A phenylalanine on a strand of the target, lipoate--protein ligase from Candidatus Woesearchaeota, presents its aromatic ring at the binding site. Beside it lie a loop bearing an aspartate and a helix lined with glutamates. The binder is an 89-residue helical minibinder.

Target sequence: MMLKSIYKPDGGKLVRIEVDLLDNSINQIKICGDFFLHPEDGLEMIEANLVGIRMMERDIRMSIKQTVETKRLTLFGITPKDIAKAVMMAR

Starting binder: MNPEHARTLEELLAVVRRQRAAGRVDRALADRAIALLRGLAEALRGRRQVANALETKVLLIEELLAGGYDDERLASVETNIQDVRDRLQ

Predicted starting complex, target first:
């Protein structure tokens, strides 16, 4: 069953999360909202790299940050911290 | 850009602008905006981030129906619709 959250950071865009957990780790995740990032498939890259990550704010934030850096993603209106916060709110 | 999508985006902008000019929640204008947004999001589901942004605007307008008029939110909705239009050109 997908857990859900909606989070609007101060000064940022709204982030919506749907996440399914297996043994306290991310099994499936969908990240939505009114933010944008480039290249357009960058969001799928972030989602894919989160599968298997423990449901811990630091682990999630670092996974996202690493994906942004290695895949040279540009984020508009959100940060890795914002996304990690939104994921943790779905608990 | 598909001329039907362009026409829908123009109508959507007009509806949001009328809601802002009214200065209060008009149920018919809000419902129309939601219908237009949902139609565009479905038509544009191959552009995931664009569809996501349109669906998020539905949620923001639904919050106006529940929680009352908020001009800053509507201004943000209007700006984001313009951003969507630019990305589709």
């Amino acid at each position: 069953m997908m857990l859900k959250s909606i989070y609007k950071p101060d000064g940022g865009k709204l982030v919506r999360i749907e996440v399914d957990l297996l043994d306290n780790s991310i099994n499936q995740i969908k990240i939505c909202g009114d933010f944008f990032l480039h290249p357009e498939d960058g969001l799928e890259m972030i989602e894919a790299n989160l599968v298997g990550i423990r449901m811990m704010e630091r682990d999630i934030r670092m996974s996202i940050k690493q994906t942004v850096e290695t895949k040279r993603l540009t984020l508009f209106g959100i940060t890795p911290k914002d996304i990690a916060k939104a994921v943790m709110m779905a608990r | 850009m598909n001329p039907e999508h362009a026409r829908t985006l123009e109508e959507l902008l007009a509806v949001v602008r009328r809601q802002r000019a009214a200065g209060r929640v008009d149920r018919a204008l809000a419902d129309r905006a939601i219908a237009l947004l949902r139609g565009l999001a479905e038509a544009l589901r191959g552009r995931r981030q664009v569809a996501n942004a349109l669906e998020t605007k539905v949620l923001l307008i639904e919050e106006l129906l529940a929680g009352g008029y908020d001009d800053e939110r509507l201004a943000s909705v209007e700006t984001n619709i313009q951003d969507v239009r630019d990305r589709l050109q």

Each effect on binding described here comes from a model that predicts structures, and neither structures nor outcomes were measured in a laboratory. Every variant makes one or more swaps in the binder and is compared with the baseline, the best design so far. The first baseline is the starting binder, which meets the target mainly through its third helix.

Binder A53, in helix 3, rests against target D34 and F36. Up, down, or flat: how does A53→R affect binding?

Prediction: Down. The model cannot place the binder reliably. Arginine is probably too long for a position so close to the target.

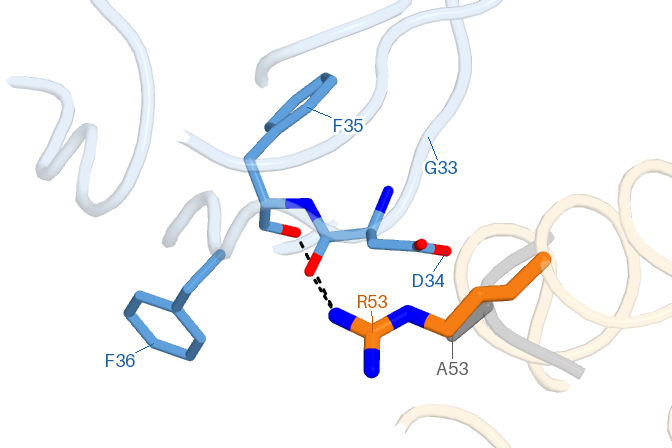
A53→R near target D34 and F36, with the old side chain gray, the new one orange and target residues blue. Each close-up shows one of several predicted models, with close polar atoms joined by dashes; the discussion ignores those that don't recur across predictions.

Binder N52, also in helix 3, lies against target C32. Does N52→V improve binding, or is it a liability?

Prediction: It's a serious liability. No convincing complex forms. Valine branches at its beta carbon, right beside the backbone, a shape that may suit this helical position poorly.

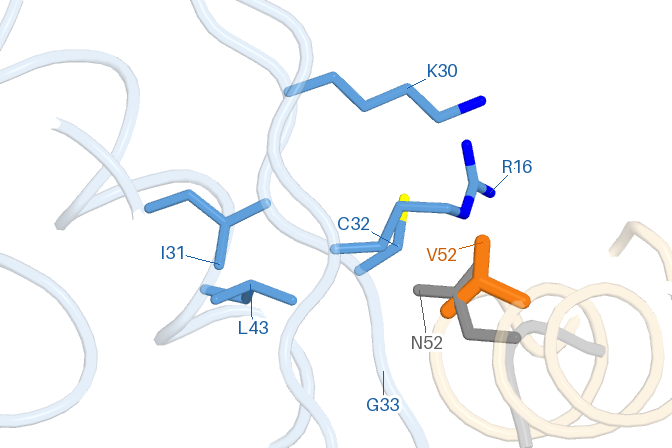
N52→V with target K30, C32 and L43.

Would A53→F, which sets an aromatic ring where the binder's alanine meets target D34 and F36, tighten or loosen the grip?

Prediction: Loosen it, by a lot. The binder has no dependable placement. Aromatic rings can stack, but there is likely too little room here for one.

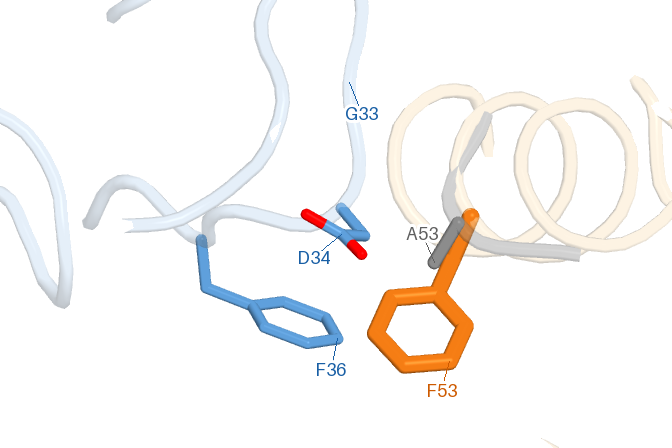
A53→F beside target G33, D34 and F36.

Binder N80, in helix 4, only grazes target K13 and D34. Does N80→Y send binding up, send it down, or leave it flat?

Prediction: Flat, so the baseline stays. Tyrosine settles against target D34 and some packing is added elsewhere, but binder R48 loses its contacts with target I31 and L43, and binder Q49 leaves target F36. The gains and losses may cancel.

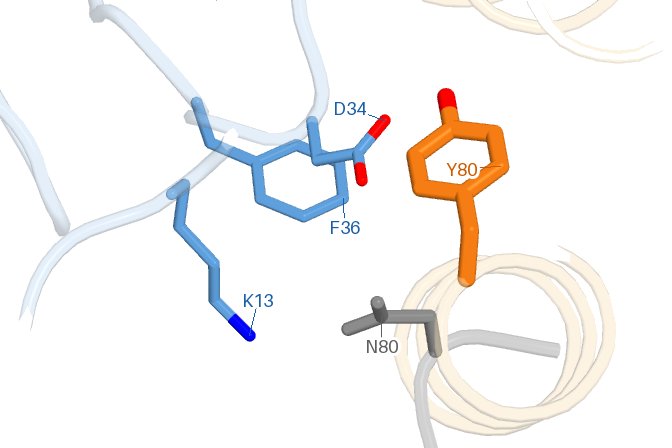
N80→Y with target K13, D34 and F36.

Binder V50, early in helix 3, hardly reaches target F36. Is V50→Q an improvement or a liability?

Prediction: A major liability. The model no longer settles on a bound arrangement. So slight a contact does not explain this, though valine may help hold the binder's own shape.

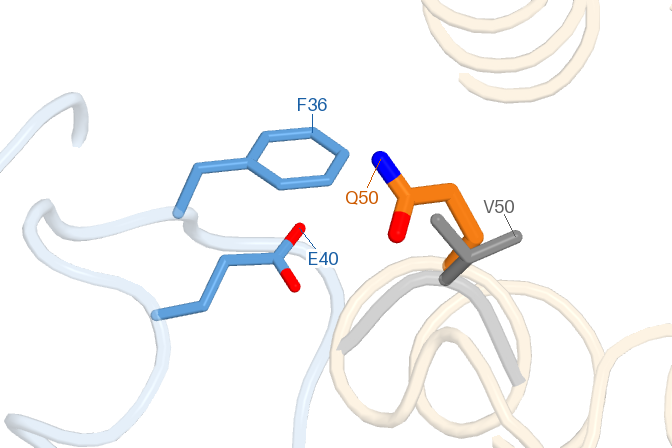
V50→Q near target F36 and E40.

Binder R47, in a loop, forms a salt bridge with target E40. In helix 3, binder R48 pairs with target E44 and E47, touches L43 and hydrogen-bonds to the I31 backbone, while binder L59 leans on target R16. Would R47→K/R48→M/L59→R tighten or loosen the hold?

Prediction: Loosen it sharply. No reliable docking emerges. Methionine cannot form salt bridges, and an arginine could repel target R16, but the blame cannot be assigned to any one swap.

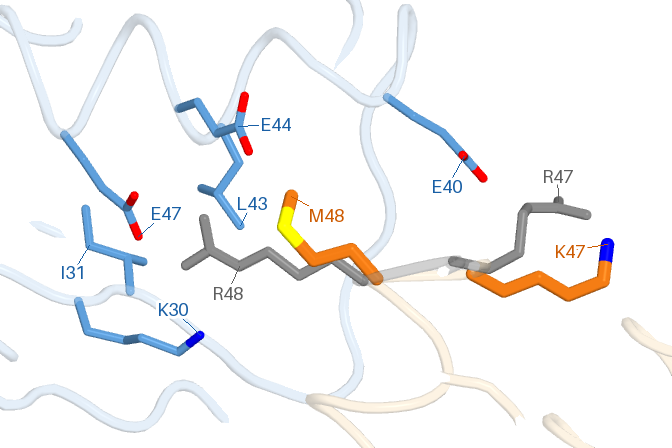
R47→K/R48→M with target I31, E40, L43, E44 and E47.

Binder D83, in helix 4, makes no lasting contact with the target. Up, down, or flat: what does D83→E do to binding?

Prediction: Up, and this variant becomes the baseline. E83 forms a salt bridge with target K13, and binder N80 gains a hydrogen bond to the backbone of target D34. One extra methylene probably brings the negative charge within reach of the lysine.

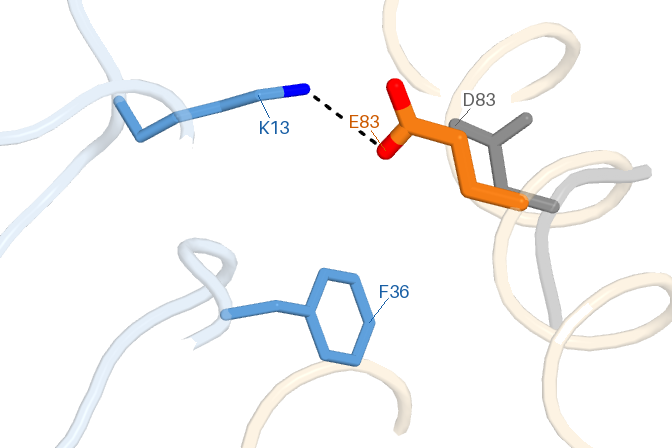
D83→E with target K13 and F36.

Binder Q49, in helix 3, touches target F36 and L37 and hydrogen-bonds to the backbone at L37 and E40. Does Q49→V help binding or hurt it?

Prediction: Neither; it's neutral, and the baseline keeps Q49. Valine nestles among target F36, L37, E40 and L43, and binder E83 and V84 close on target F36. This packing may offset the lost hydrogen bonds and a lost salt bridge between binder R48 and target E44.

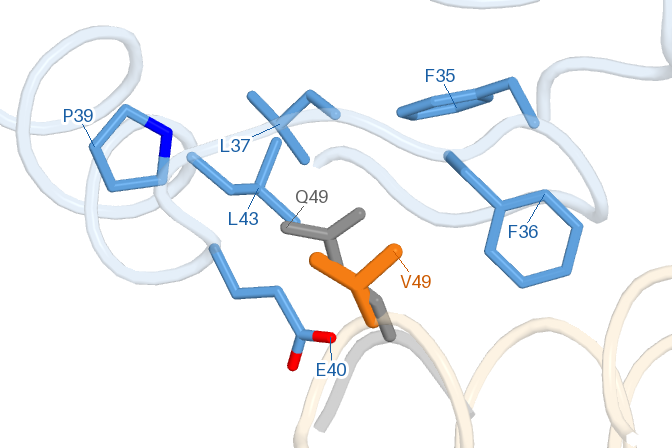
Q49→V among target F36, L37, E40 and L43.

Binder Q49 bonds to the target backbone, binder L59 touches target R16, and binder R87, in helix 4, lies on target F36. Would Q49→N/L59→F/R87→S strengthen or weaken the grip?

Prediction: Weaken it greatly. The binder's position becomes uncertain. The shorter side chains at 49 and 87 may fall short of the target, or the ring at 59 may crowd it; this variant cannot separate the causes.

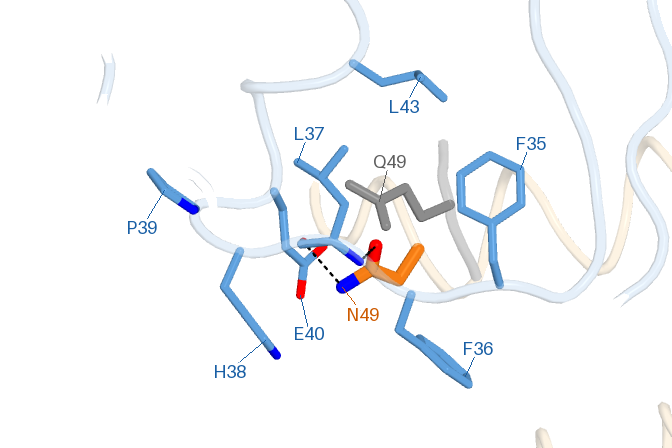
Q49→N with target F36, L37 and E40.

In the current baseline, binder A53 touches target D34 and F36, and its backbone hydrogen-bonds to that of target G33. With A53→I, is binding up, down, or flat?

Prediction: Down. Isoleucine still touches both residues, but the backbone bond is gone. Although binder T56 gains a bond to target G33, binder R48 leaves target L43 and binder Q49 loses its bond to target E40. The added bulk may shift the helix in a way these neighbors accommodate poorly.

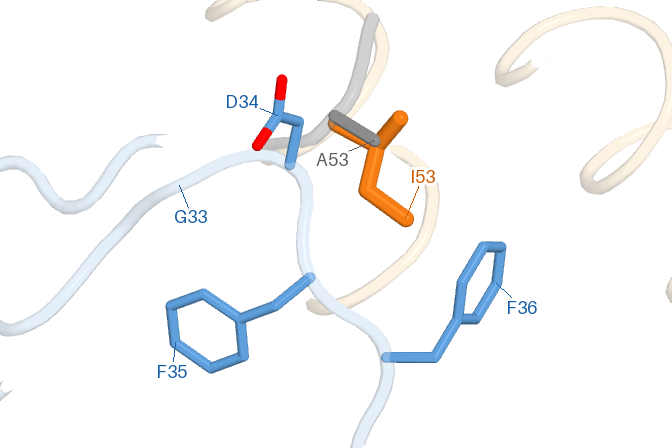
A53→I beside target G33, D34, F35 and F36.

Binder K57, in helix 3, forms a salt bridge with target D34, while binder Q49 and A53 touch target F36 and bond to the nearby backbone. Does Q49→V/A53→I/K57→Q improve binding, or is it a liability?

Prediction: It improves binding greatly, and all three swaps enter the baseline. V49 meets target F36, E40 and L43. I53 keeps the backbone bond to target G33 and covers D34, F35 and F36. Q57 hydrogen-bonds to target D34, binder N80 to target K13 and D34, and binder T56 to the backbone of target G33.

On their own, Q49→V is neutral and A53→I is harmful in the model. The gain could therefore come from Q57, from the swaps fitting together, or from both.

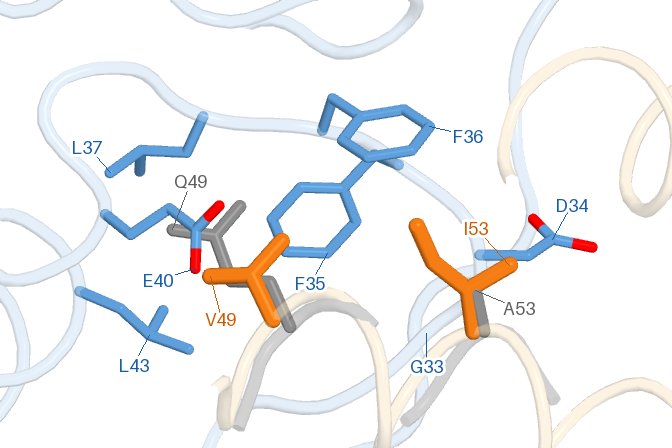
Q49→V/A53→I with target G33, D34, F35, F36 and L43.

Binder R87 lies against the ring of target F36. Would R87→I tighten or loosen the grip on the target?

Prediction: Tighten it, and I87 is carried forward. Isoleucine keeps the contact with F36, and binder V49 now also reaches target L37. A compact nonpolar side chain probably suits the ring better than a flexible, charged one.

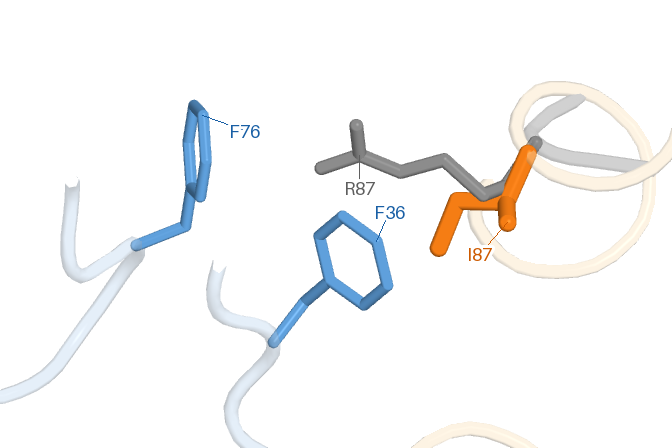
R87→I with target F36 and F76.

Along helix 3, binder V49 contacts target F36, L37, E40 and L43, binder E55 brushes target R16, and binder Q57 bonds to target D34. Up, down, or flat: where does V49→P/E55→D/Q57→V take binding?

Prediction: Down. P49 misses target L43, D55 remains marginal, and V57 makes no consistent contact. Binder I53 also loses its backbone bond to target G33. The missing hydrogen bonds are a plausible cause, though no swap is tested alone.

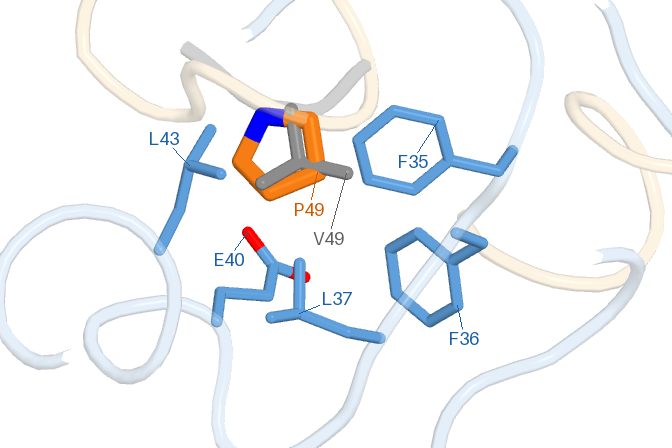
V49→P among target F36, L37, E40 and L43.

Binder Q57 offers target D34 an uncharged hydrogen-bond partner. Is Q57→K, which restores the original lysine, an improvement or a liability?

Prediction: A large liability. The salt bridge with D34 returns, but binder N80 loses its hydrogen bonds to target K13 and D34. Lysine seems to disturb a polar network worth more than one charge pair. This single reversal shows that Q57 matters to the baseline's predicted binding.

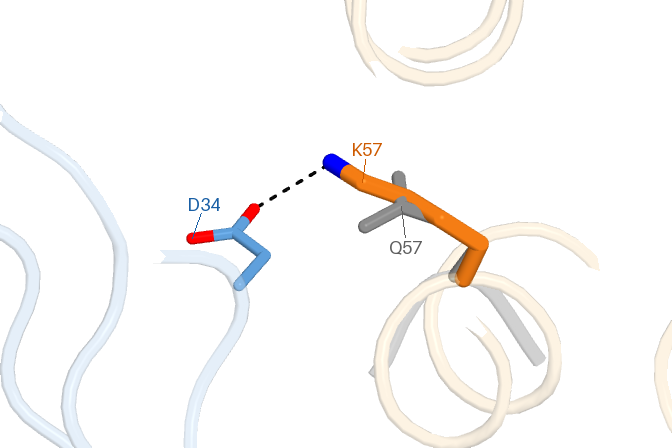
Q57→K beside target D34.

Binder I53 covers target D34, F35 and F36 and shares a backbone hydrogen bond with target G33. Would I53→P make the hold tighter or looser?

Prediction: Much looser. Proline loses target F35 and the G33 bond, and binder V49 comes off target F36, L37 and L43. A new salt bridge from binder E55 to target R16 does not compensate. Lacking an amide hydrogen, proline likely distorts the helix.

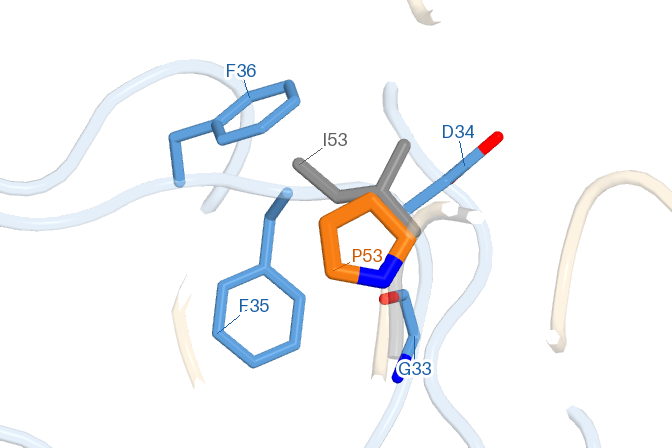
I53→P with target G33, D34, F35 and F36.

Binder R47 pairs with target E40, and binder N52 touches target C32. Binder T56 fits against target L14, G33 and D34, hydrogen-bonding to R16 and the G33 backbone. Up, down, or flat: how does R47→Y/N52→T/T56→Y affect binding?

Prediction: Far down. The model finds no trustworthy complex. The lost charge at 47, beta branching at 52 and a large ring in the snug site at 56 could each contribute.

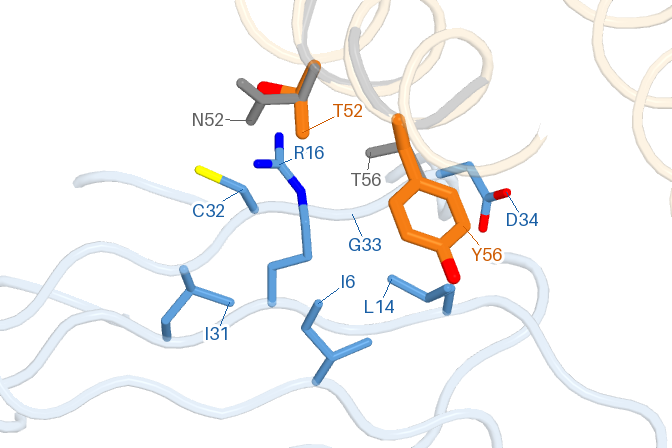
N52→T/T56→Y overlaid on the baseline's pose, with target L14, R16, C32, G33 and D34.

Binder V50 only skims target F36 and E40. Does V50→P benefit binding, or is it a liability?

Prediction: It's a severe liability. Proline itself just brushes target E40, but binder V49 loses target F36 and L43, and binder I53 loses its bond to target G33. As with glutamine here, the damage may be indirect, through the shape or seating of helix 3.

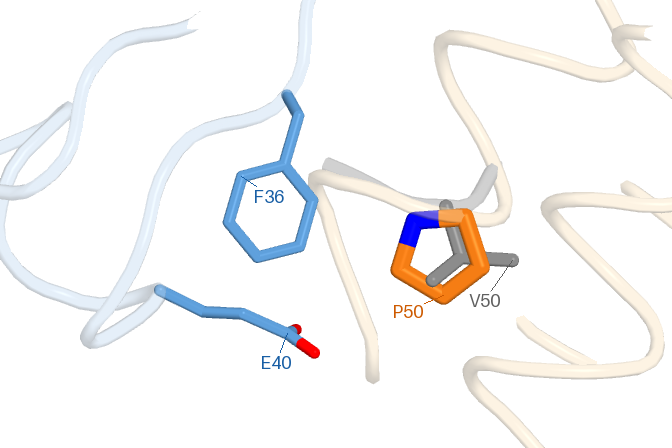
V50→P near target F36 and E40.

Binder N52 still rests on target C32. Would N52→Y tighten or loosen the grip?

Prediction: Neither, likely, so N52 stays. Tyrosine spreads across target K30, C32 and L43, while binder R48 loses its contacts with target I31 and L43, apparently an even trade. Since a large ring is tolerated, valine's trouble here is more likely shape than size.

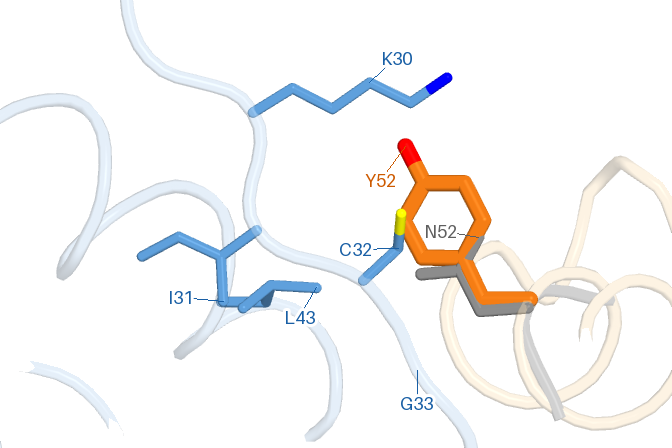
N52→Y with target K30, I31, C32 and L43.

Binder L60, in helix 3, makes only glancing contact with target L14 and D34. Is binding up, down, or flat with L60→M?

Prediction: Flat, and the baseline is unchanged. Methionine makes fuller contact with target L14, but exchanging one nonpolar side chain for another seems to add little here.

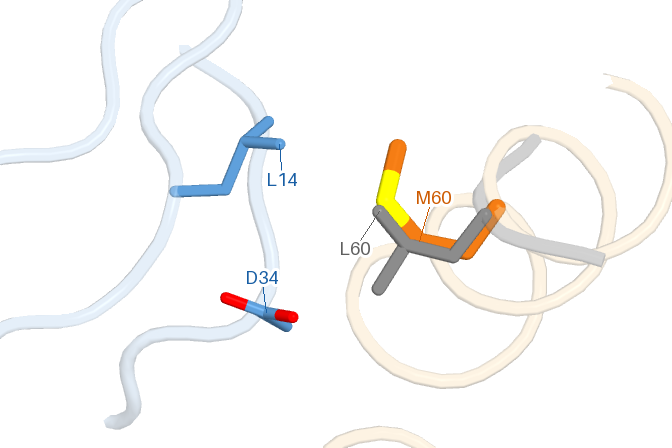
L60→M with target L14 and D34.

The best design overall carries Q49→V/A53→I/K57→Q/D83→E/R87→I. Its interface is modelled with confidence, and it is predicted to bind far better than the starting binder.

Final binder: MNPEHARTLEELLAVVRRQRAAGRVDRALADRAIALLRGLAEALRGRRVVANILETQVLLIEELLAGGYDDERLASVETNIQEVRDILQ

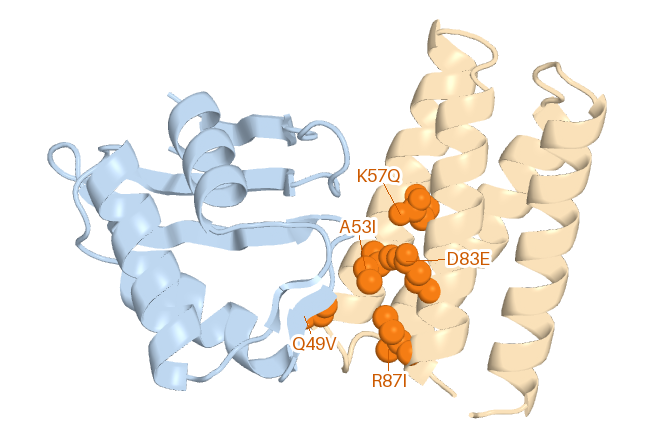
The whole final complex, with the target pale blue, the binder pale orange and side chains that differ from the start as orange spheres.

The predictions favor a binder that surrounds target F36 with compact nonpolar side chains: valine at 49 and isoleucine at 53 and 87, with I53 favored only in the company of V49 and Q57. Around target D34 and K13, they favor a polar network of uncharged binder Q57 and N80, plus a glutamate at 83 long enough to reach the lysine. The best design also retains binder R47 and R48 opposite the target's glutamates, T56 against target G33 and R16, and L59 on target R16, although none of these is tested by a single swap.

In the binder, the predictions argue against arginine, phenylalanine or proline at 53, glutamine or proline at 50, valine at 52, and lysine at 57 once the polar network is in place. Extra contact from tyrosine at 52 or 80, or methionine at 60, brings no clear computed gain. A new contact looks most useful when it leaves the neighboring hydrogen bonds and the seating of helix 3 intact.